Researcher: The binder covers a surface of human proteasome subunit beta type-2 where strands, loops and helices meet. It is an 88-residue helical minibinder.

The target sequence is: MEYLIGIQGPDYVLVASDRVAASNIVQMKDDHDKMFKMSEKILLLCVGEAGDTVQFAEYIQKNVQLYKMRNGYELSPTAAANFTRRNLADCLRSRTPYHVNLLLAGYDEHEGPALYYMDYLAALAKAPFAAHGYGAFLTLSILDRYYTPTISRERAVELLRKCLEELQKRFILNLPTFSVRIIDKNGIHDLDNISFPKQGS

The starting design is: SDLERLLGLDPADPAYVPVLLELGRFAVDFLDGLPRASRWVELHSHQLEYHIRHIIAHLRPHADDPDVRAFIARAERVMAEVERLRAQ

A model of the two together, with the target as the first chain:
């Protein structure tokens, strides 16, 4: 099962995801990216049922990009989150329901950073931190304890590492590598991947 | 399944049931504490219950094990109590 985490700071959003592909029954791959670029300052992180994740995320991506082409400006993170929610909710009532869990992270010139949590029931909330996956049982209390609204980027990366280290210690989860990105007024930036050596192999 | 991939275990592995029970007990303990957590943690409640139901589904074929039966019974009681408190 995949893991997503997001931390909203005062002028940035920090996000991470595992890199494990869902479909390999012989050996897990650790090079699968779960983050979809919606615009220059918006990422959609998507996990869930195999096949559903890519189909849903690419559909939202195409429509966000089409909106920009038609109107000459990009959707805000808030508008993109509400558009995503409406589409997931409509799909739940359709012949093609998607089973996906999402984080939408972005930066708006006027409203600043935003992190949106959405679950498979299309329940949408803006939140200062959020997670998806079985790892959320291990890490939500750490986030709740150490998060402050003024958290610096350096401290947010440390908090992120603490969460990912806990995943390694408790249940020896097969999540060795994480993609890490930060979004601010200057766009989407790749940080170094966070990797863990095999412990107790 | 997603749990098999996450744990690196197949259902025939003798560690499969013990590892699922350990994860499941931790998850149920976490959910049992959820009504006293902040609203930001509580936001995740439906997805966390979904994950516990998924663990139960993978353990149910092993219900000849009394530890599995006890876990499932406790998990269902905790989920029912959390839902009852939310309805208040």

Modeller: Every structure and outcome here is computed, and none is measured. Each trial is compared with the working design, the best so far.

Researcher: How does the binder fare with leucine 3 to isoleucine, tryptophan 40 to tyrosine and glutamate 81 to arginine?

Modeller: It is predicted to fare far worse. Tyr40 still lies against target Ala127, Pro128 and Phe129, but Ile3 only grazes target Tyr134, and the binder shifts. Position 81 has no lasting contact either way. No single change can be blamed.

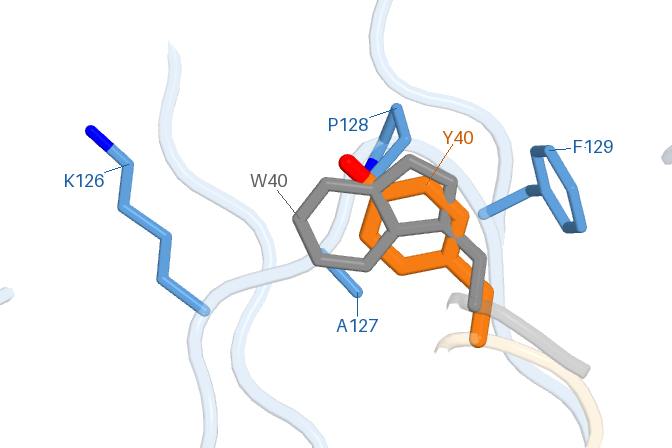
Tryptophan 40 to tyrosine, with the old side chain gray, the new one orange and target Lys126 through Phe129 blue. In every panel, a dashed line is a polar contact in that particular model; a bond that most other predictions lack is treated as absent in the text.

Researcher: Would leucine 48 to histidine be an upgrade?

Modeller: No, a large predicted downgrade. Histidine keeps leucine's contact with target Phe137 and adds Ala136, but binder His51 loses Phe137. A polar ring probably suits this greasy patch poorly.

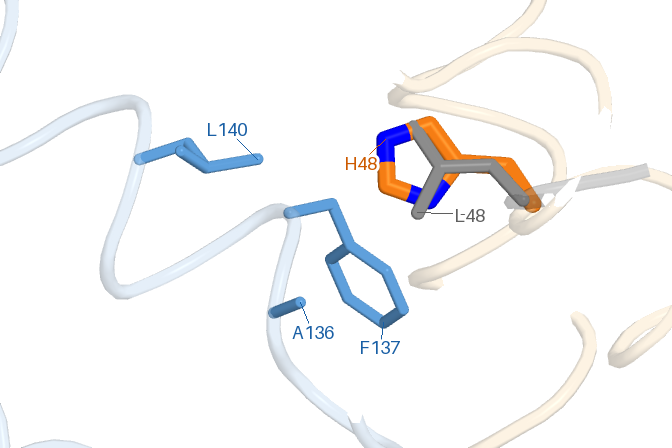
Leucine 48 to histidine, beside target Ala136, Phe137 and Leu140.

Researcher: Does leucine 43 to tyrosine leave affinity intact?

Modeller: No, predicted affinity drops sharply. Leucine rests against target Tyr117 and Ala125, whereas the variant cannot be placed reliably. The ring may be too bulky.

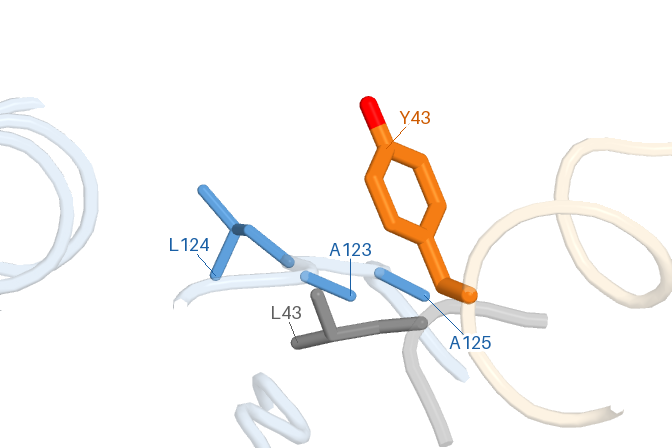
Leucine 43 to tyrosine near target Ala125, with the old binder overlaid on the new pose.

Researcher: How do glutamate 22 to tryptophan, tyrosine 50 to aspartate and histidine 51 to methionine fare together?

Modeller: Far worse, by prediction. Trp22 adds target Arg170, but Asp50 gives up target His99 while hydrogen-bonding to Tyr120, and Met51 loses target Gly133. Removing the rings at 50 and 51 may loosen the fit, though the effects are entangled.

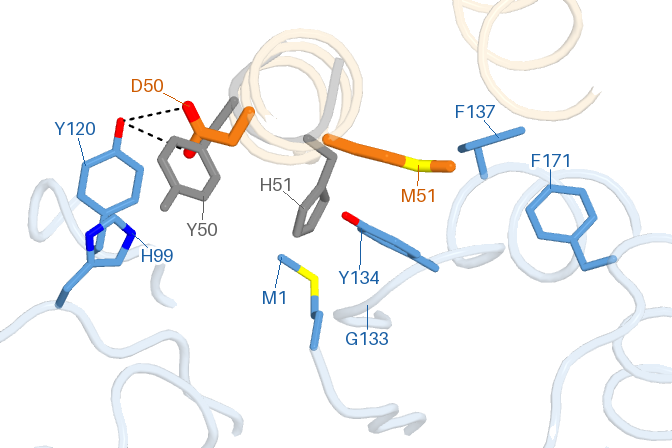
Histidine 51 to methionine and tyrosine 50 to aspartate, near target His99, Tyr120 and Tyr134.

Researcher: Would aspartate 2 to methionine, leucine 23 to tyrosine and glutamine 47 to tyrosine be an upgrade?

Modeller: No, a predicted downgrade. Met2 meets target Glu49, and Tyr23 trades target Phe171 for Tyr134. Tyr47 lacks glutamine's hydrogen bonds to target Tyr117 and His132, which may contribute.

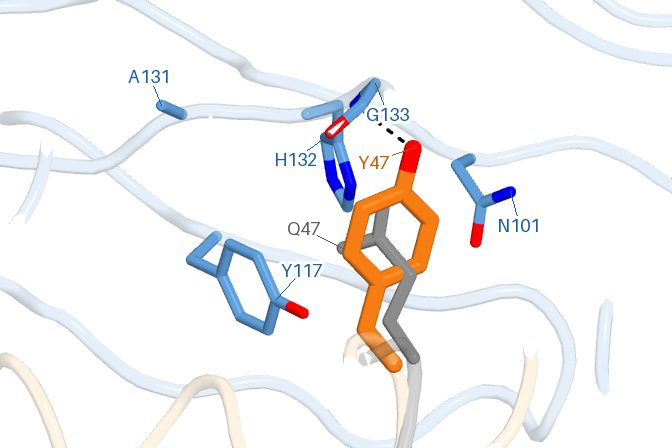
Glutamine 47 to tyrosine, beside target Tyr117 and His132.

Researcher: Does affinity hold with histidine 44 to tryptophan?

Modeller: No, modelled affinity falls steeply. Histidine nestles among target Tyr117, Ala130 and Leu140 and hydrogen-bonds to the Ala131 backbone. Tryptophan yields no dependable placement, perhaps because it overfills that space.

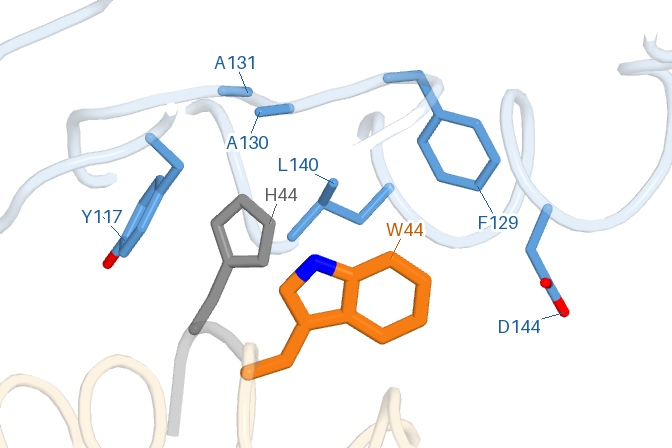
Histidine 44 to tryptophan, near target Tyr117, Ala131 and Leu140.

Researcher: How does phenylalanine 30 to methionine fare?

Modeller: Worse, in the predictions. Both touch target Phe137 and Leu140, although neighbouring binder Phe26 loses Phe137. A rigid ring may support this cluster better than a flexible chain.

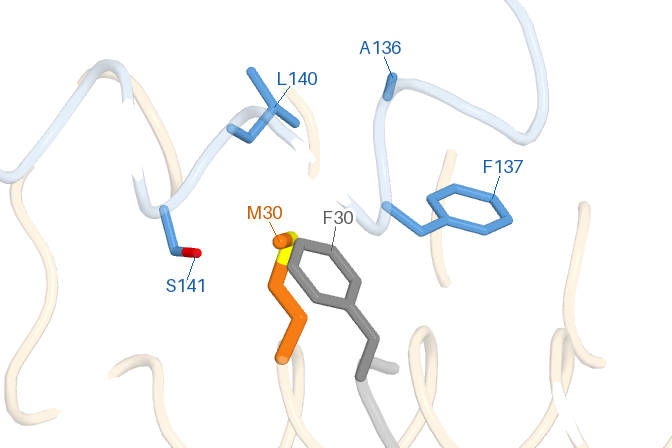
Phenylalanine 30 to methionine, beside target Phe137 and Leu140.

Researcher: Take glutamate 22 to valine, histidine 44 to methionine and tyrosine 50 to leucine. Is that an upgrade?

Modeller: No, a large computed downgrade, with no trustworthy arrangement on the target. The original residues contact target Phe171, Ala131 and His99 respectively, among others. Methionine cannot replace histidine's hydrogen bonding, a plausible cause that this trial does not isolate.

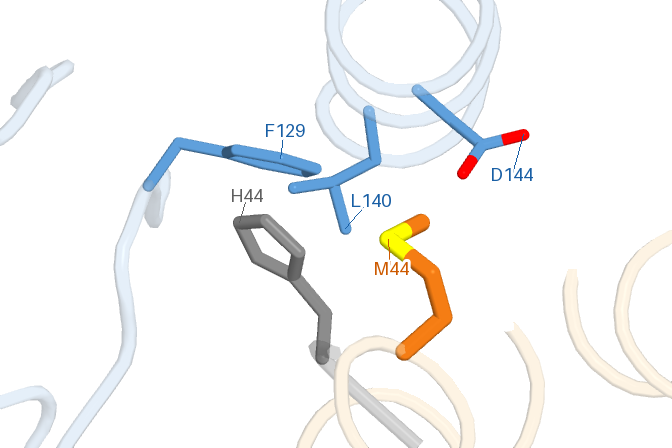
Histidine 44 to methionine near target Phe129 and Leu140, with the old binder overlaid on the new pose.

Researcher: Does isoleucine 52 to tryptophan leave affinity intact?

Modeller: Yes, predicted affinity is about the same. Position 52 loses target Phe137, while binder Arg5 gains a salt bridge with target Glu49. The lost contact may be dispensable or compensated. The starting design remains the working design.

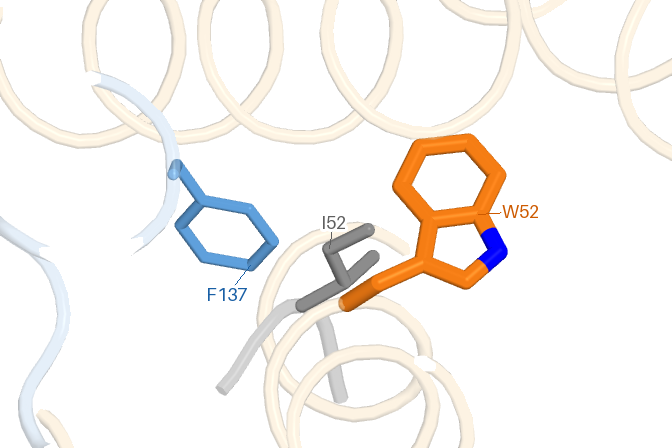
Isoleucine 52 to tryptophan, with target Phe137.

Researcher: How do phenylalanine 26 to isoleucine, glutamate 42 to arginine and histidine 54 to glutamate fare?

Modeller: They are predicted to fare better, and all enter the working design. Ile26 keeps target Leu138 and Arg170 but releases Phe137 and Phe171, while binder Glu22 and Leu23 reach target Ile172. Glu54 hydrogen-bonds to target Tyr134, which histidine only brushes, and position 42 still lacks a stable contact. Repacking or the new bond could explain the gain.

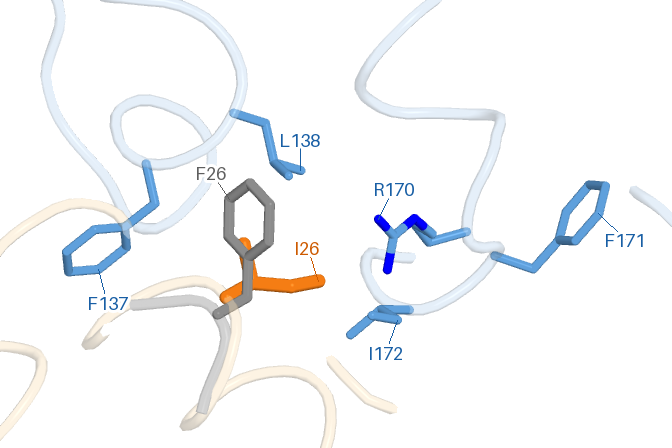
Phenylalanine 26 to isoleucine, near target Leu138, Arg170 and Phe171.

Researcher: Would leucine 23 to arginine, histidine 44 to tryptophan and histidine 51 to aspartate be an upgrade?

Modeller: No, a large predicted downgrade, and the binder's position becomes uncertain. Charges replace residues lying against target Tyr134, which may hurt, but Trp44 already does comparable damage alone.

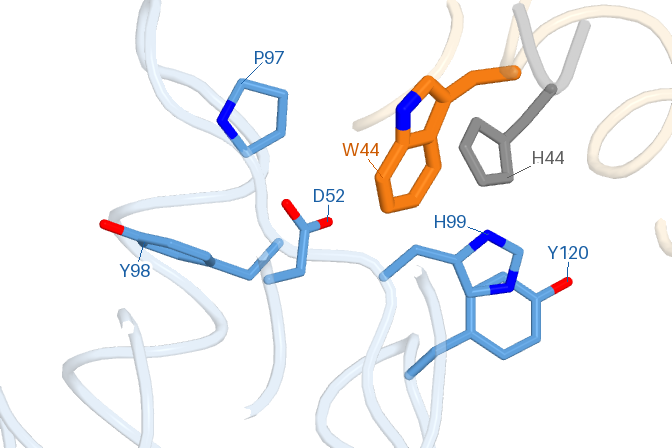
Histidine 44 to tryptophan near target His99 and Tyr120, with the old binder overlaid on the new pose.

Researcher: Does affinity hold with aspartate 2 to phenylalanine, leucine 6 to tryptophan and glutamate 54 to methionine?

Modeller: No, expected affinity drops a long way. Phe2 still touches target Met1, but Trp6 loses the backbone hydrogen bond with target Asn174, and Met54 loses the bond to target Tyr134. Added nonpolar bulk apparently fails to compensate.

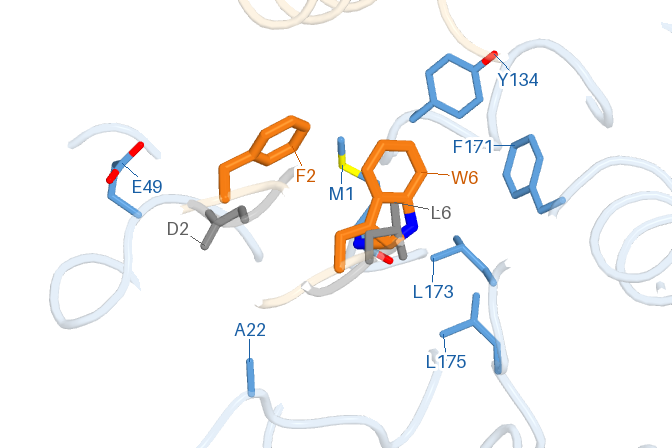
Leucine 6 to tryptophan and aspartate 2 to phenylalanine, near target Met1, Tyr134 and Leu173.

Researcher: How does tyrosine 50 to leucine fare alone?

Modeller: About equally, by prediction, and it is not kept. Leucine retains target Tyr120 and loses His99, suggesting that the ring is optional here.

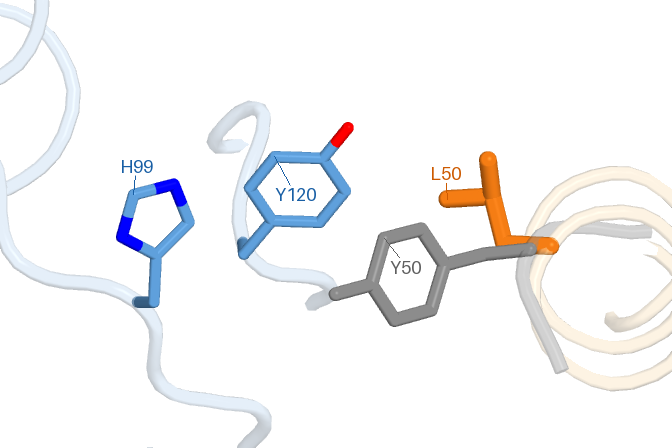
Tyrosine 50 to leucine, beside target His99 and Tyr120.

Researcher: Would leucine 7 to methionine be an upgrade?

Modeller: No, the prediction is more of a wash, so leucine stays. Its contact with target Ile172 fades with methionine, seemingly at little cost.

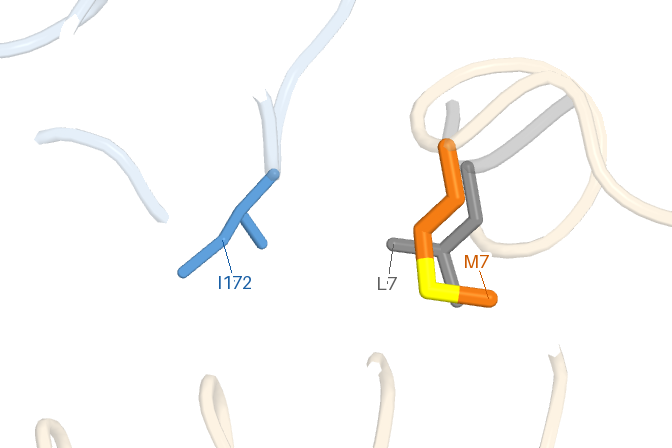
Leucine 7 to methionine, beside target Ile172.

Researcher: Does glutamine 47 to glutamate leave affinity intact?

Modeller: Predicted affinity actually rises slightly, and the change is kept. Glutamate preserves the hydrogen bonds to target Tyr117, His132 and the Gly133 backbone. Its charge might strengthen them, but the unchanged contacts do not explain the gain.

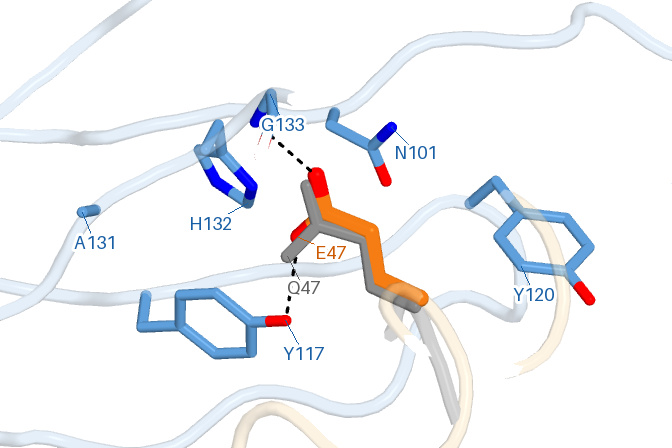
Glutamine 47 to glutamate, beside target Tyr117, His132 and Gly133.

Researcher: How does aspartate 2 to tyrosine fare?

Modeller: About equally in the predictions, so it is not adopted. Aspartate skims target Met1 and Gly48, whereas tyrosine touches target Met1 and Ala22 and hydrogen-bonds to the Met1 and Glu2 backbone. Extra contacts need not mean a better design.

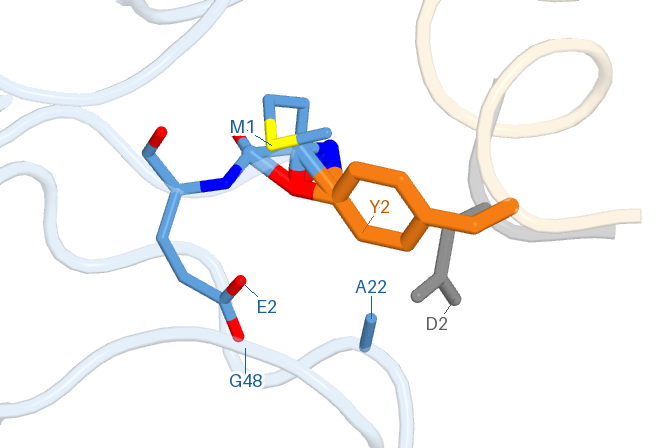
Aspartate 2 to tyrosine, near target Met1, Glu2 and Ala22.

Researcher: Would aspartate 2 to tyrosine with leucine 6 to serine and leucine 48 to alanine be an upgrade?

Modeller: Yes, a slight predicted upgrade, and all are kept. Tyr2 hydrogen-bonds to target Glu2 and the Gly48 backbone. Ser6 touches target Met1 instead of Tyr134 and Leu173 through Leu175, while Ala48 still meets target Phe137. Tyr2 alone is neutral, so the gain presumably involves the smaller residues or the combination.

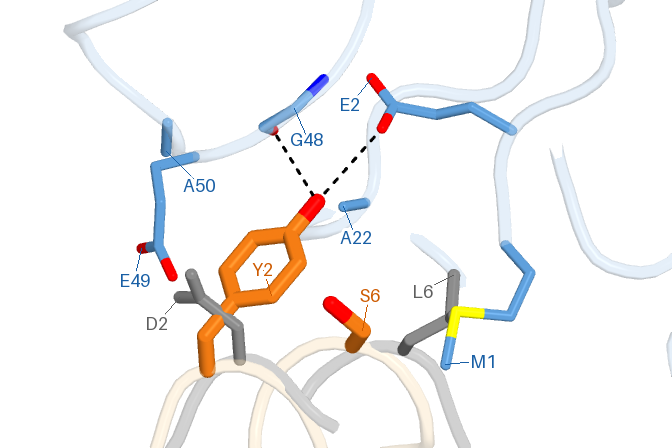
Leucine 6 to serine and aspartate 2 to tyrosine near target Met1, Glu2 and Gly48, with the old binder overlaid on the new pose.

Researcher: Which design is best overall?

Modeller: That one, which is predicted to be far better than the start and has a confidently modelled interface. It carries Tyr2, Ser6, Ile26, Arg42, Glu47, Ala48 and Glu54.

Its sequence is: SYLERSLGLDPADPAYVPVLLELGRIAVDFLDGLPRASRWVRLHSHEAEYHIREIIAHLRPHADDPDVRAFIARAERVMAEVERLRAQ

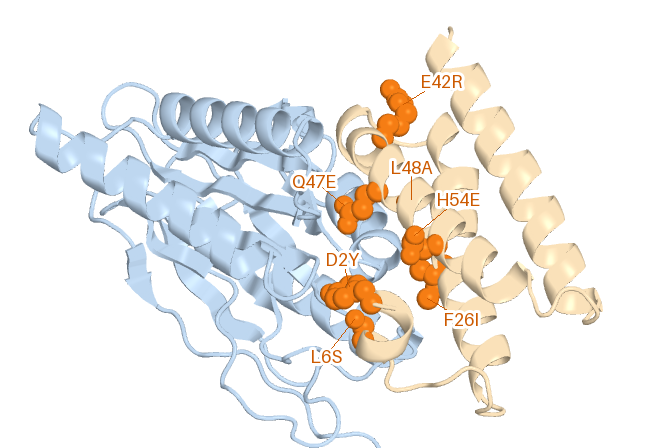
The final complex, with the target pale blue, the binder pale orange and side chains that differ from the start as orange spheres.

Researcher: What does this target want from a binder?

Modeller: The predictions favor a close fit along the binder's third helix. That means leucine at 43 against target Tyr117 and Ala125, histidine at 44 bonding to the target's Ala131 backbone, and glutamate or glutamine at 47 bonding to target Tyr117 and His132. Binder Trp40 and His51 also line the interface, though neither is varied alone.

Around target Tyr134, Phe137 and Leu140, they favor nonpolar binder residues: phenylalanine at 30, leucine or alanine at 48 and, less certainly, leucine at 23 and isoleucine at 26. Binder positions 2, 7, 50 and 52 each tolerate a substitution. The predictions argue against larger rings at 43 or 44, histidine at 48 and methionine at 30.